Biochemist: The site on our target, the transcription antitermination protein NusB from Chlamydiota, mixes aromatic and aliphatic side chains with charged ones. How can a binder cover the greasy parts without stranding polar groups away from water? We start from a minibinder of 63 residues.

Target sequence: MAIPQQKMRELVFQMLYSHDVGHVNETDMVAFLMAELSVTRQAVKQAQERVRQLLTHQTEIDALITQNTSSYEFDRIHSVERNVLRLGVFELLYDDAIPPKVAIAEALRLAKKFGSPESVSFVNAIIDGIYQKSAPKQQPD

Starting binder: QLSLLELLDPDNPDDYTVLVFARFVEFVLRHSGGAASSSVRRELRRQARRAVRNALERRRRRR

Structure prediction before any mutation:
């Protein structure tokens, strides 16, 4: 059975977090997440594929985040916030199946769950700024 | 392992997700093969502890 999209996002977030730290054995990471989250191998493979797709855009995604960070360099962004933003920006700009408002709301949900109220404010400011600058040209009403 | 983690309720879905994340951070740090410096490791642990404290605050408000 397919897992809910919110659970899929949480799985993808944790994989991005692990990748961001670096040098973590993927087989061991997969075994951990399957056991602790009680998800199937199929669900993990789907999450791994989403991570691979995101990473093909990583340079552009990270540049967009940096451009919308007023006083912070990208490396100073907390790991939770950085990887929530990577997933949110990927969904916002690179997945046509996900409405922009859903991508933003889900990024804020992840920031609230894994971060802090300050994380939510930070993520909101960045992802909204990216949306405003990157949204399709709006037609005058 | 940490006393704060023992306060999380694994049957509460929000607490469970944060519990797994805290355990995952320790897993990542043990298996990173030296990729993360001491200062990065301390920061990652601090962020995980912050997530646990925030989950406890959310649950306390619901009581």
């Amino acid at each position: 059975m397919a897992i809910p999209q919110q659970k899929m996002r949480e799985l993808v977030f944790q994989m991005l977090y692990s990748h961001d730290v670096g040098h973590v054995n993927e087989t061991d990471m997969v075994a951990f997440l399957m056991a602790e989250l009680s998800v199937t191998r199929q669900a993990v493979k789907q999450a791994q594929e989403r991570v691979r797709q995101l990473l093909t855009h990583q340079t552009e995604i990270d540049a967009l985040i940096t451009q919308n960070t007023s006083s912070y360099e990208f490396d100073r962004i907390h790991s939770v916030e950085r990887n929530v933003l990577r997933l949110g920006v990927f969904e916002l700009l690179y997945d046509d199946a996900i409405p922009p408002k859903v991508a933003i709301a889900e990024a804020l949900r992840l920031a609230k769950k894994f971060g802090s109220p300050e994380s939510v404010s930070f993520v909101n400011a960045i992802i909204d700024g990216i949306y405003q600058k990157s949204a399709p040209k709006q037609q005058p009403d | 392992q940490l006393s704060l983690l023992e306060l999380l309720d694994p049957d509460n879905p929000d607490d469970y997700t944060v519990l797994v994340f805290a355990r995952f951070v320790e897993f990542v740090l043990r298996h990173s093969g030296g990729a993360a410096s001491s200062s990065v490791r301390r920061e990652l642990r601090r962020q995980a502890r912050r997530a646990v404290r925030n989950a406890l605050e959310r649950r306390r408000r619901r009581r």

Structural biologist: We can compare each variant with the template, meaning the best design so far. All the structures and binding effects are computed predictions, not experimental measurements.

Biochemist: Would the F21W variant outcompete the starting template?

Structural biologist: No, it is predicted to lose. Binder F21, in the first helix, nestles among target F13, Q14, Y17, V80 and F114. Tryptophan keeps all but V80, and binder N54 and R58 also lose contacts, suggesting that the larger ring shifts the binder.

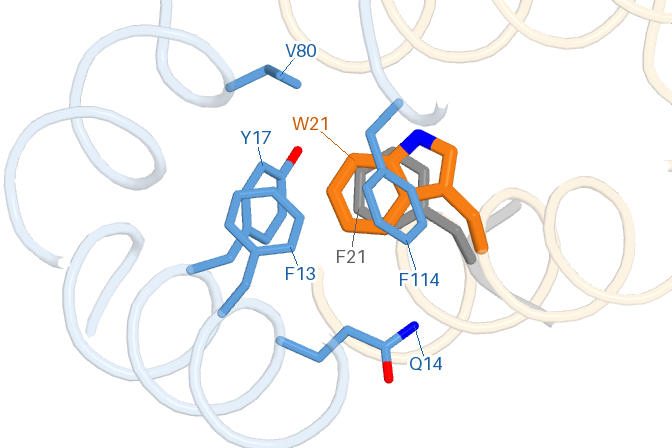
F21W beside target F13, Y17, V80 and F114, with the old side chain gray, the new one orange and target residues blue. The close-ups each come from a single predicted structure, whose polar contacts are dashed; a bond that most other predictions lack is treated as absent in the text.

Biochemist: Does F24Y/A36G/R50M/R58F improve binding?

Structural biologist: No, predicted binding is far worse, with no reliable placement on the target. Binder R50 normally hydrogen-bonds to target H78 and S119, and binder R58 to the target K112 backbone. Hydrophobic replacements cannot do that, though no single substitution can be blamed.

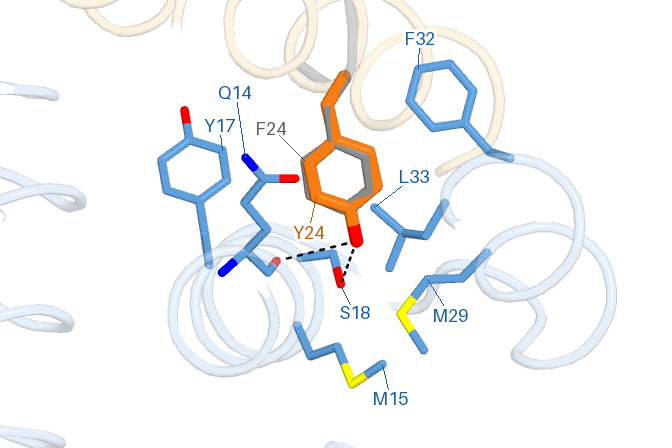
F24Y with target Q14, S18, M29, F32 and L33.

Biochemist: Which direction does binding move with Y16V/S32T/R50P/N54F?

Structural biologist: Sharply downward in the prediction, and the bound arrangement is uncertain. Binder Y16, R50 and N54 all give up side chains that hydrogen-bond to the target, and proline may also disrupt the second helix.

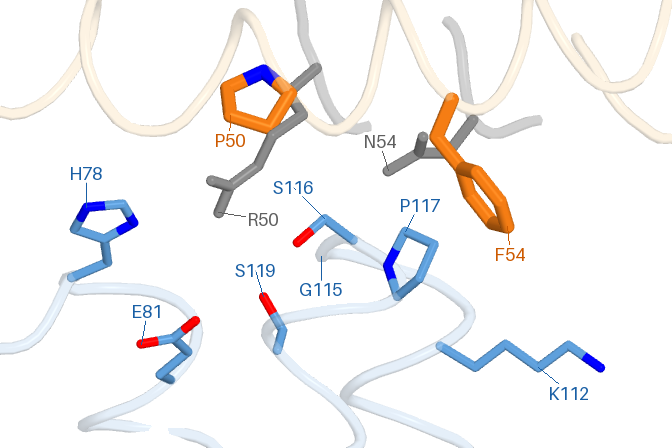
R50P/N54F with target H78, E81, G115, S116 and S119.

Biochemist: Is the V18K variant a stronger binder?

Structural biologist: No, it is expected to be far weaker. Binder V18 only grazes target K113, but lysine would bring like charges together. Repulsion is plausible, although there is no dependable complex to inspect.

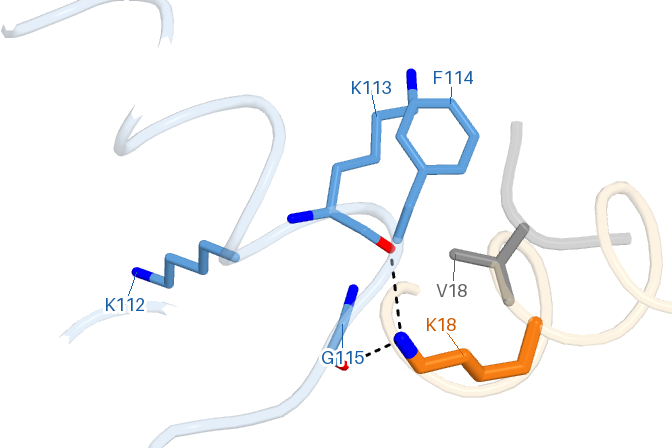
V18K near target K112, K113 and F114.

Biochemist: Would Q47N outcompete the template?

Structural biologist: No, the prediction has it losing. Binder Q47, in the second helix, lies against target H78 and hydrogen-bonds to the S79 backbone. The shorter asparagine leaves H78, bonds to target Y17 and S79, and touches V80. That exchange does not obviously explain the loss.

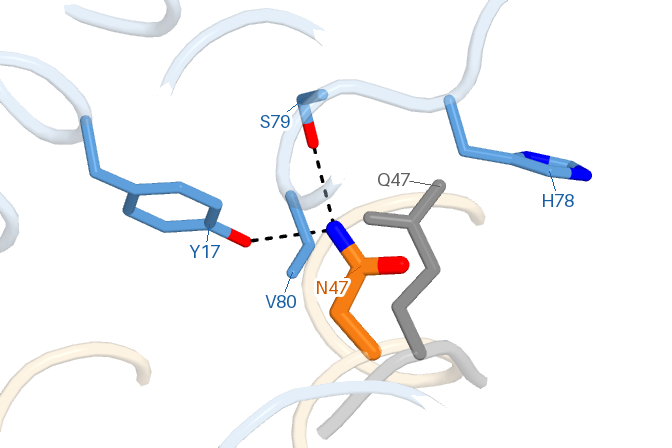
Q47N with target Y17, H78, S79 and V80.

Biochemist: Does H31N make it bind better?

Structural biologist: Yes, predicted binding goes up, and this becomes the template. Either side chain, late in the first helix, only brushes target H23, V24, N25 and D28, so the contacts leave the gain unexplained.

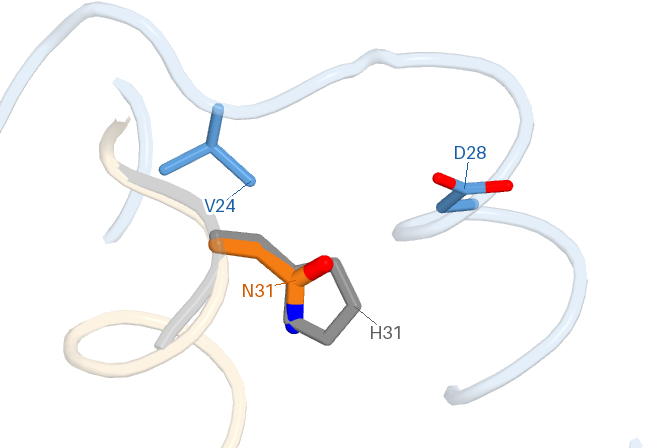
H31N near target V24 and D28.

Biochemist: Which way does binding go with F24V/A35L/E43Q/Q47H?

Structural biologist: Far downward, as computed, with no trustworthy binding geometry. Binder F24 spans target Q14, S18, M29, F32 and L33. Valine probably cannot fill that space, but the other substitutions may contribute too.

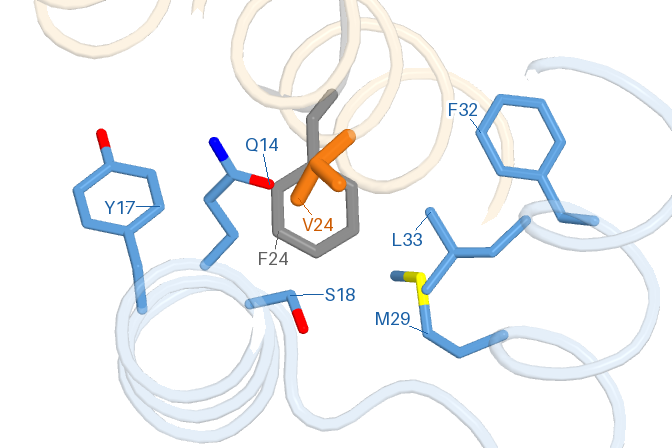
F24V with target Q14, S18, M29, F32 and L33.

Biochemist: Is the Q47D variant stronger?

Structural biologist: Yes, it is predicted to be stronger, and joins H31N in the template. Aspartate trades target H78 and the S79 and V80 backbones for a hydrogen bond to Y17 and packing against Y17 and V80. Binder E43 gains bonds to target S79, and binder L44 reaches target Y17. Since the similarly sized asparagine loses on the earlier template, the carboxylate may be a better partner for the tyrosine hydroxyl.

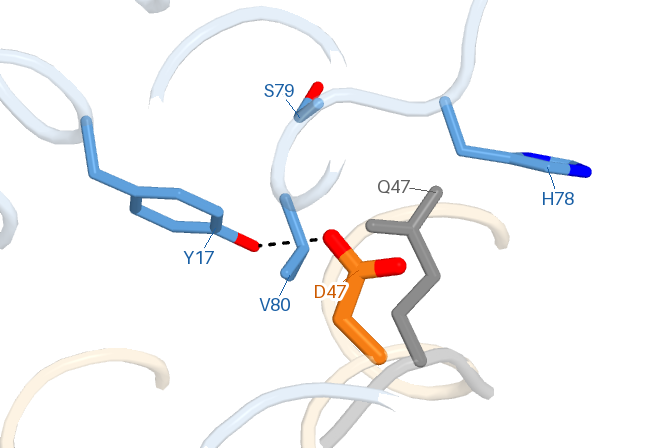
Q47D with target Y17, H78, S79 and V80.

Biochemist: Would V28L outcompete this template?

Structural biologist: No, it is expected to lose badly. Binder V28, in the first helix, rests against target S18 and V21. Leucine exchanges V21 for target Y17 and V24, while binder N54 slips off target S116. The extra bulk may be awkward in these surroundings, but the contacts hardly explain so large a drop.

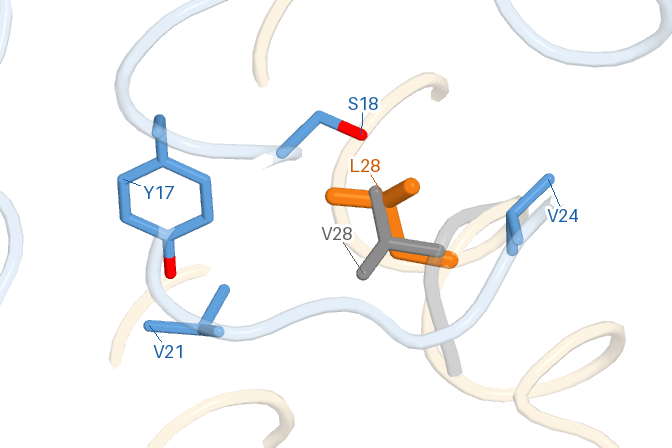
V28L with target Y17, S18, V21 and V24.

Biochemist: Does T17G/V28L/V40Q/L44M improve binding?

Structural biologist: Yes, modelled binding rises, and the whole set enters the template. Binder L28 now touches target G22 as well as Y17, S18 and V24. Binder Q40 adds a hydrogen bond to target H23, and binder M44 keeps leucine's contacts with target Y17 and V21. Binder G17 largely relinquishes target K113 and F114. The effect of V28L seems to depend on its company, though no particular partner can be credited.

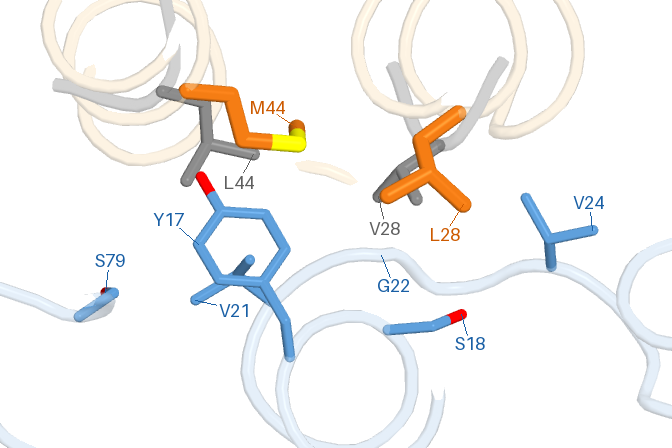
V28L/L44M with target Y17, S18, V21, G22 and V24.

Biochemist: Which direction does binding move with G17Y/F24M/E43R/D47H?

Structural biologist: Steeply downward in the prediction. Binder M24 misses target F32 and L33, which the phenyl ring reaches, and binder R43 forfeits glutamate's bonds to target S79. Binder H47 still bonds to target Y17, and the new tyrosine reaches target K7, E10 and Q14, apparently without compensating.

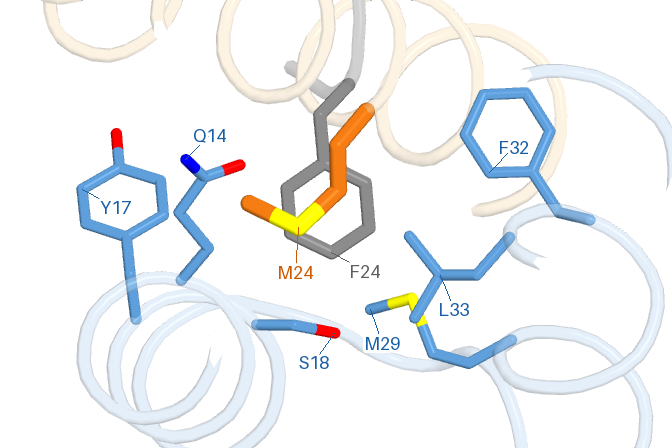
F24M with target Q14, Y17, M29, F32 and L33.

Biochemist: Is Y16H/F27V/E43L/D47I a stronger binder?

Structural biologist: No, it is computed to be far weaker, and its position on the target is unresolved. Binder L43 and I47 cannot reproduce the side-chain hydrogen bonds to target S79 and Y17. Shrinking binder F27 probably also uncovers target D28, M29 and F32.

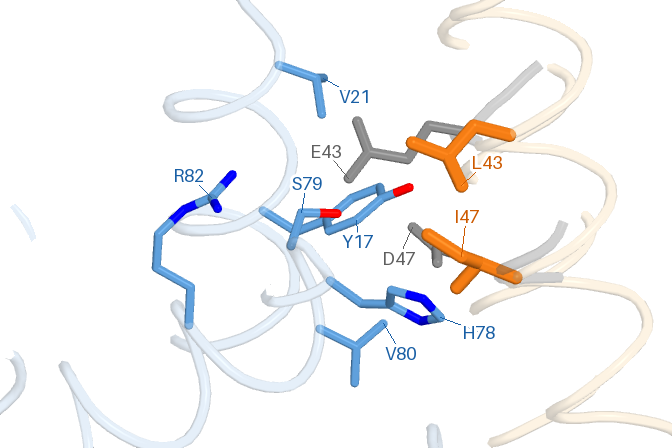
E43L/D47I with target Y17, H78, S79 and V80.

Biochemist: Would S3E outcompete the template?

Structural biologist: Plausibly not; their predicted binding looks evenly matched, so serine stays. Neither side chain at this binder loop position makes lasting contact with the target.

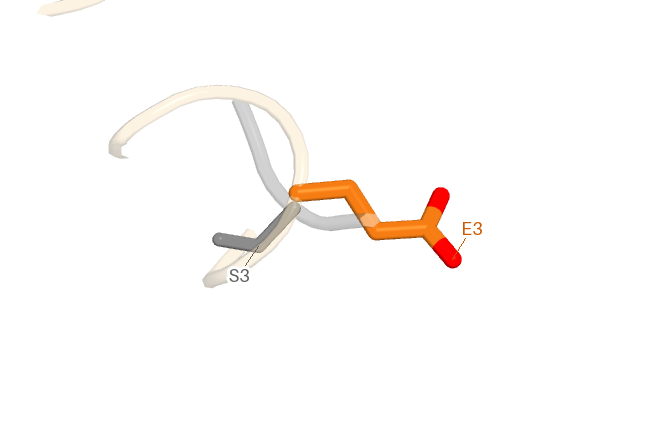
S3E, with no target residue close enough to draw.

Biochemist: Does P13E/D14E/V18Y/Q40T make it bind better?

Structural biologist: No, it is predicted to bind worse. Binder T40 touches target V21 but lacks glutamine's bond to target H23. Binder R50 also loses its salt bridge to target E81 and its bond to S119. Those losses may matter, whereas binder Y18 retains valine's contact with target K113.

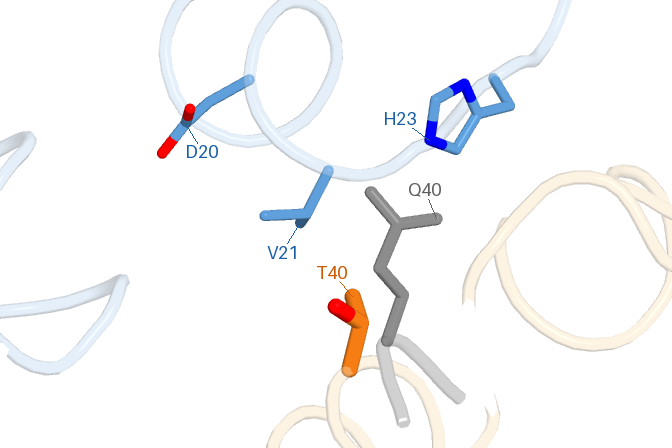
Q40T near target D20, V21 and H23.

Biochemist: Where does binding move with R53E?

Structural biologist: Nowhere much; the prediction stays about flat, and the template stands. This second-helix position has no steady target partner with either charge, which probably explains the indifference.

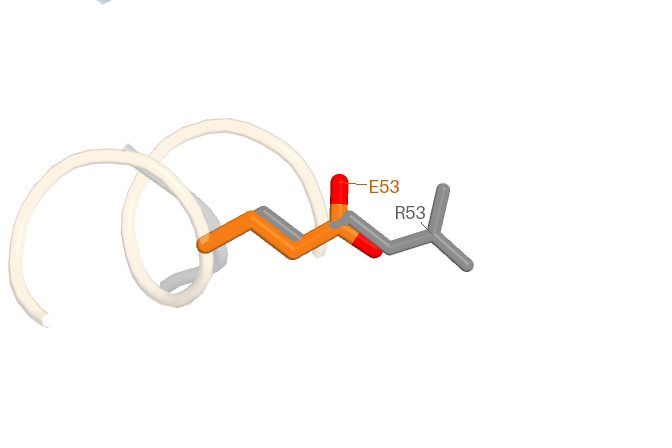
R53E, with no target residue near enough to show.

Biochemist: Is the G17S/V20L/R23Q/R58H variant stronger?

Structural biologist: No, it is modelled as weaker. Binder S17 gains hydrogen bonds to target E10 and K113. However, target E36 loses both its salt bridge with binder R23 and its packing with binder V20, and binder H58 lacks arginine's bond to the target K112 backbone. Those losses may outweigh the gains.

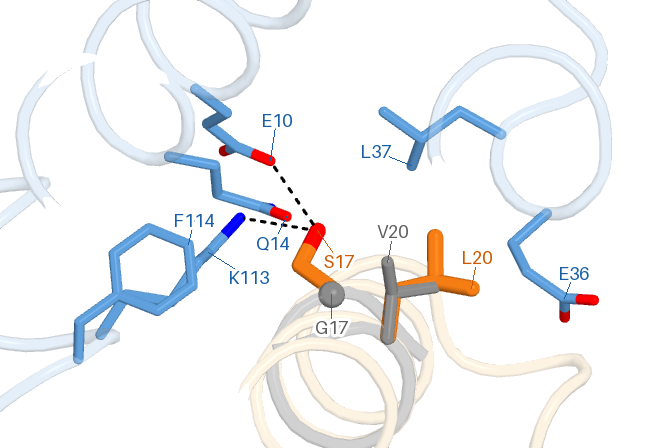
G17S/V20L with target E10, E36, L37 and K113.

Biochemist: Would P13D outcompete the template?

Structural biologist: Probably not; they are predicted to be about even, so proline stays. Both residues, early in the first helix, merely skim target K113. Binder V25 regains contact with target Y17, without evident benefit.

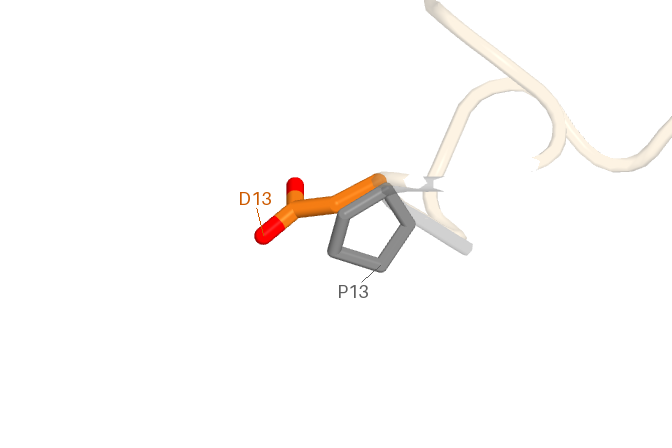
P13D, with no target residue within drawing range.

Biochemist: Does F24Y/L28V/A51T/N54D improve binding?

Structural biologist: No, predicted binding is far worse. Binder Y24 adds a hydrogen bond to target S18, and binder T51 adds one to the target F114 backbone. But binder V28 loses target Y17 and G22, binder D54 drops the bond to the target G115 backbone, and binder R50 releases target E81 and S119. Burying hydroxyls also costs hydration, which the new bonds may not repay.

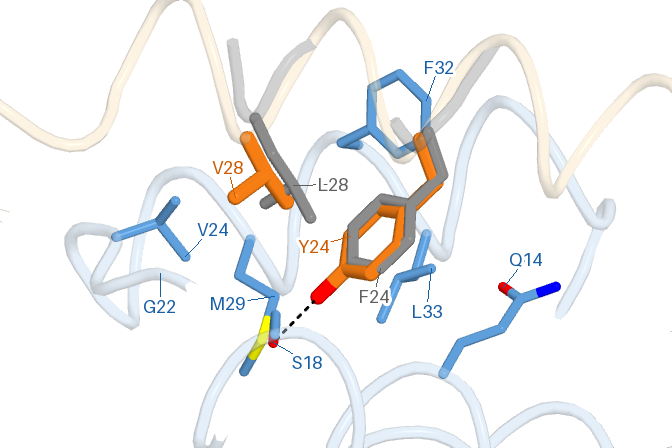
F24Y/L28V with target S18, G22, V24, M29 and F32.

Biochemist: Which direction does binding move with D15E/L29V/A36V/R53E?

Structural biologist: Upward, as predicted, making this the template. Binder V36, in the loop, settles against target H23, which alanine only grazes. Binder S32 also engages H23 and bonds to its backbone, while binder E43 lets go of target S79. Binder E15, V29 and E53 have no steady target contacts, and R53E alone is about neutral. Better coverage of H23 is a plausible cause, but A36V is never isolated.

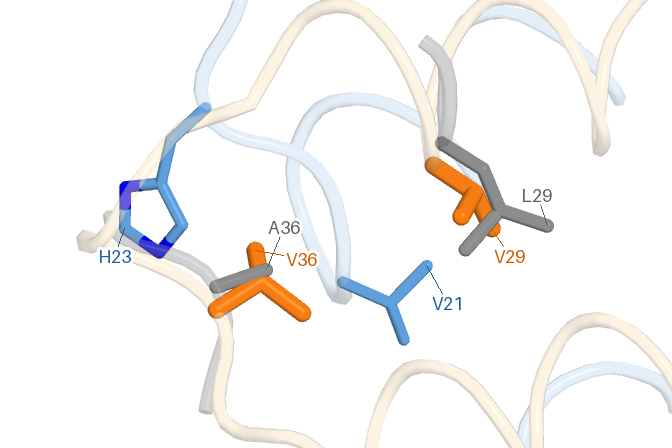
L29V/A36V with target V21 and H23.

Biochemist: Which design is best overall?

Structural biologist: That one, which is predicted to bind far better than the start. It carries D15E/T17G/V28L/L29V/H31N/A36V/V40Q/L44M/Q47D/R53E.

Final sequence: QLSLLELLDPDNPDEYGVLVFARFVEFLVRNSGGAVSSSQRREMRRDARRAVENALERRRRRR

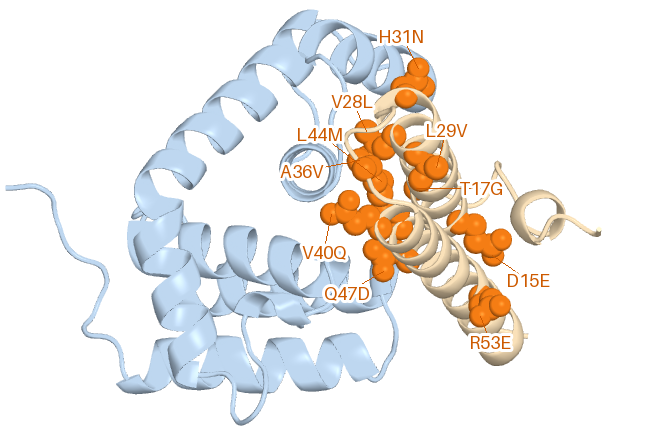
The final complex, with the target pale blue, the binder pale orange and side chains that differ from the start as orange spheres.

Biochemist: So what does this target want from a binder?

Structural biologist: The predictions favor a hydrophobic face on the first helix. Binder F21 sits among target F13, Y17, V80 and F114, while binder F24 and F27 cover target M29 and F32. Aliphatic side chains extend that surface, with binder V20 against target L37, binder L28 against target Y17 and V24, binder M44 against target V21, and binder V36 against target H23.

Around it, they favor specific polar partners. The clearest case is aspartate at binder position 47, bonding to target Y17. Binder R23 and R50 pair with target E36 and E81, and binder Y16, S32, N54 and R58 hydrogen-bond to the target backbone. Support for most of these positions comes from contacts and combined substitutions, so their individual worth is uncertain.

The predictions disfavor tryptophan at binder position 21, asparagine at 47, and lysine at 18, beside target K113. They also disfavor combinations that replace binder F24 or remove the interface arginines, even when new hydrogen bonds appear. Leucine at binder position 28 is favored only alongside other substitutions, so its size is best chosen together with its surroundings.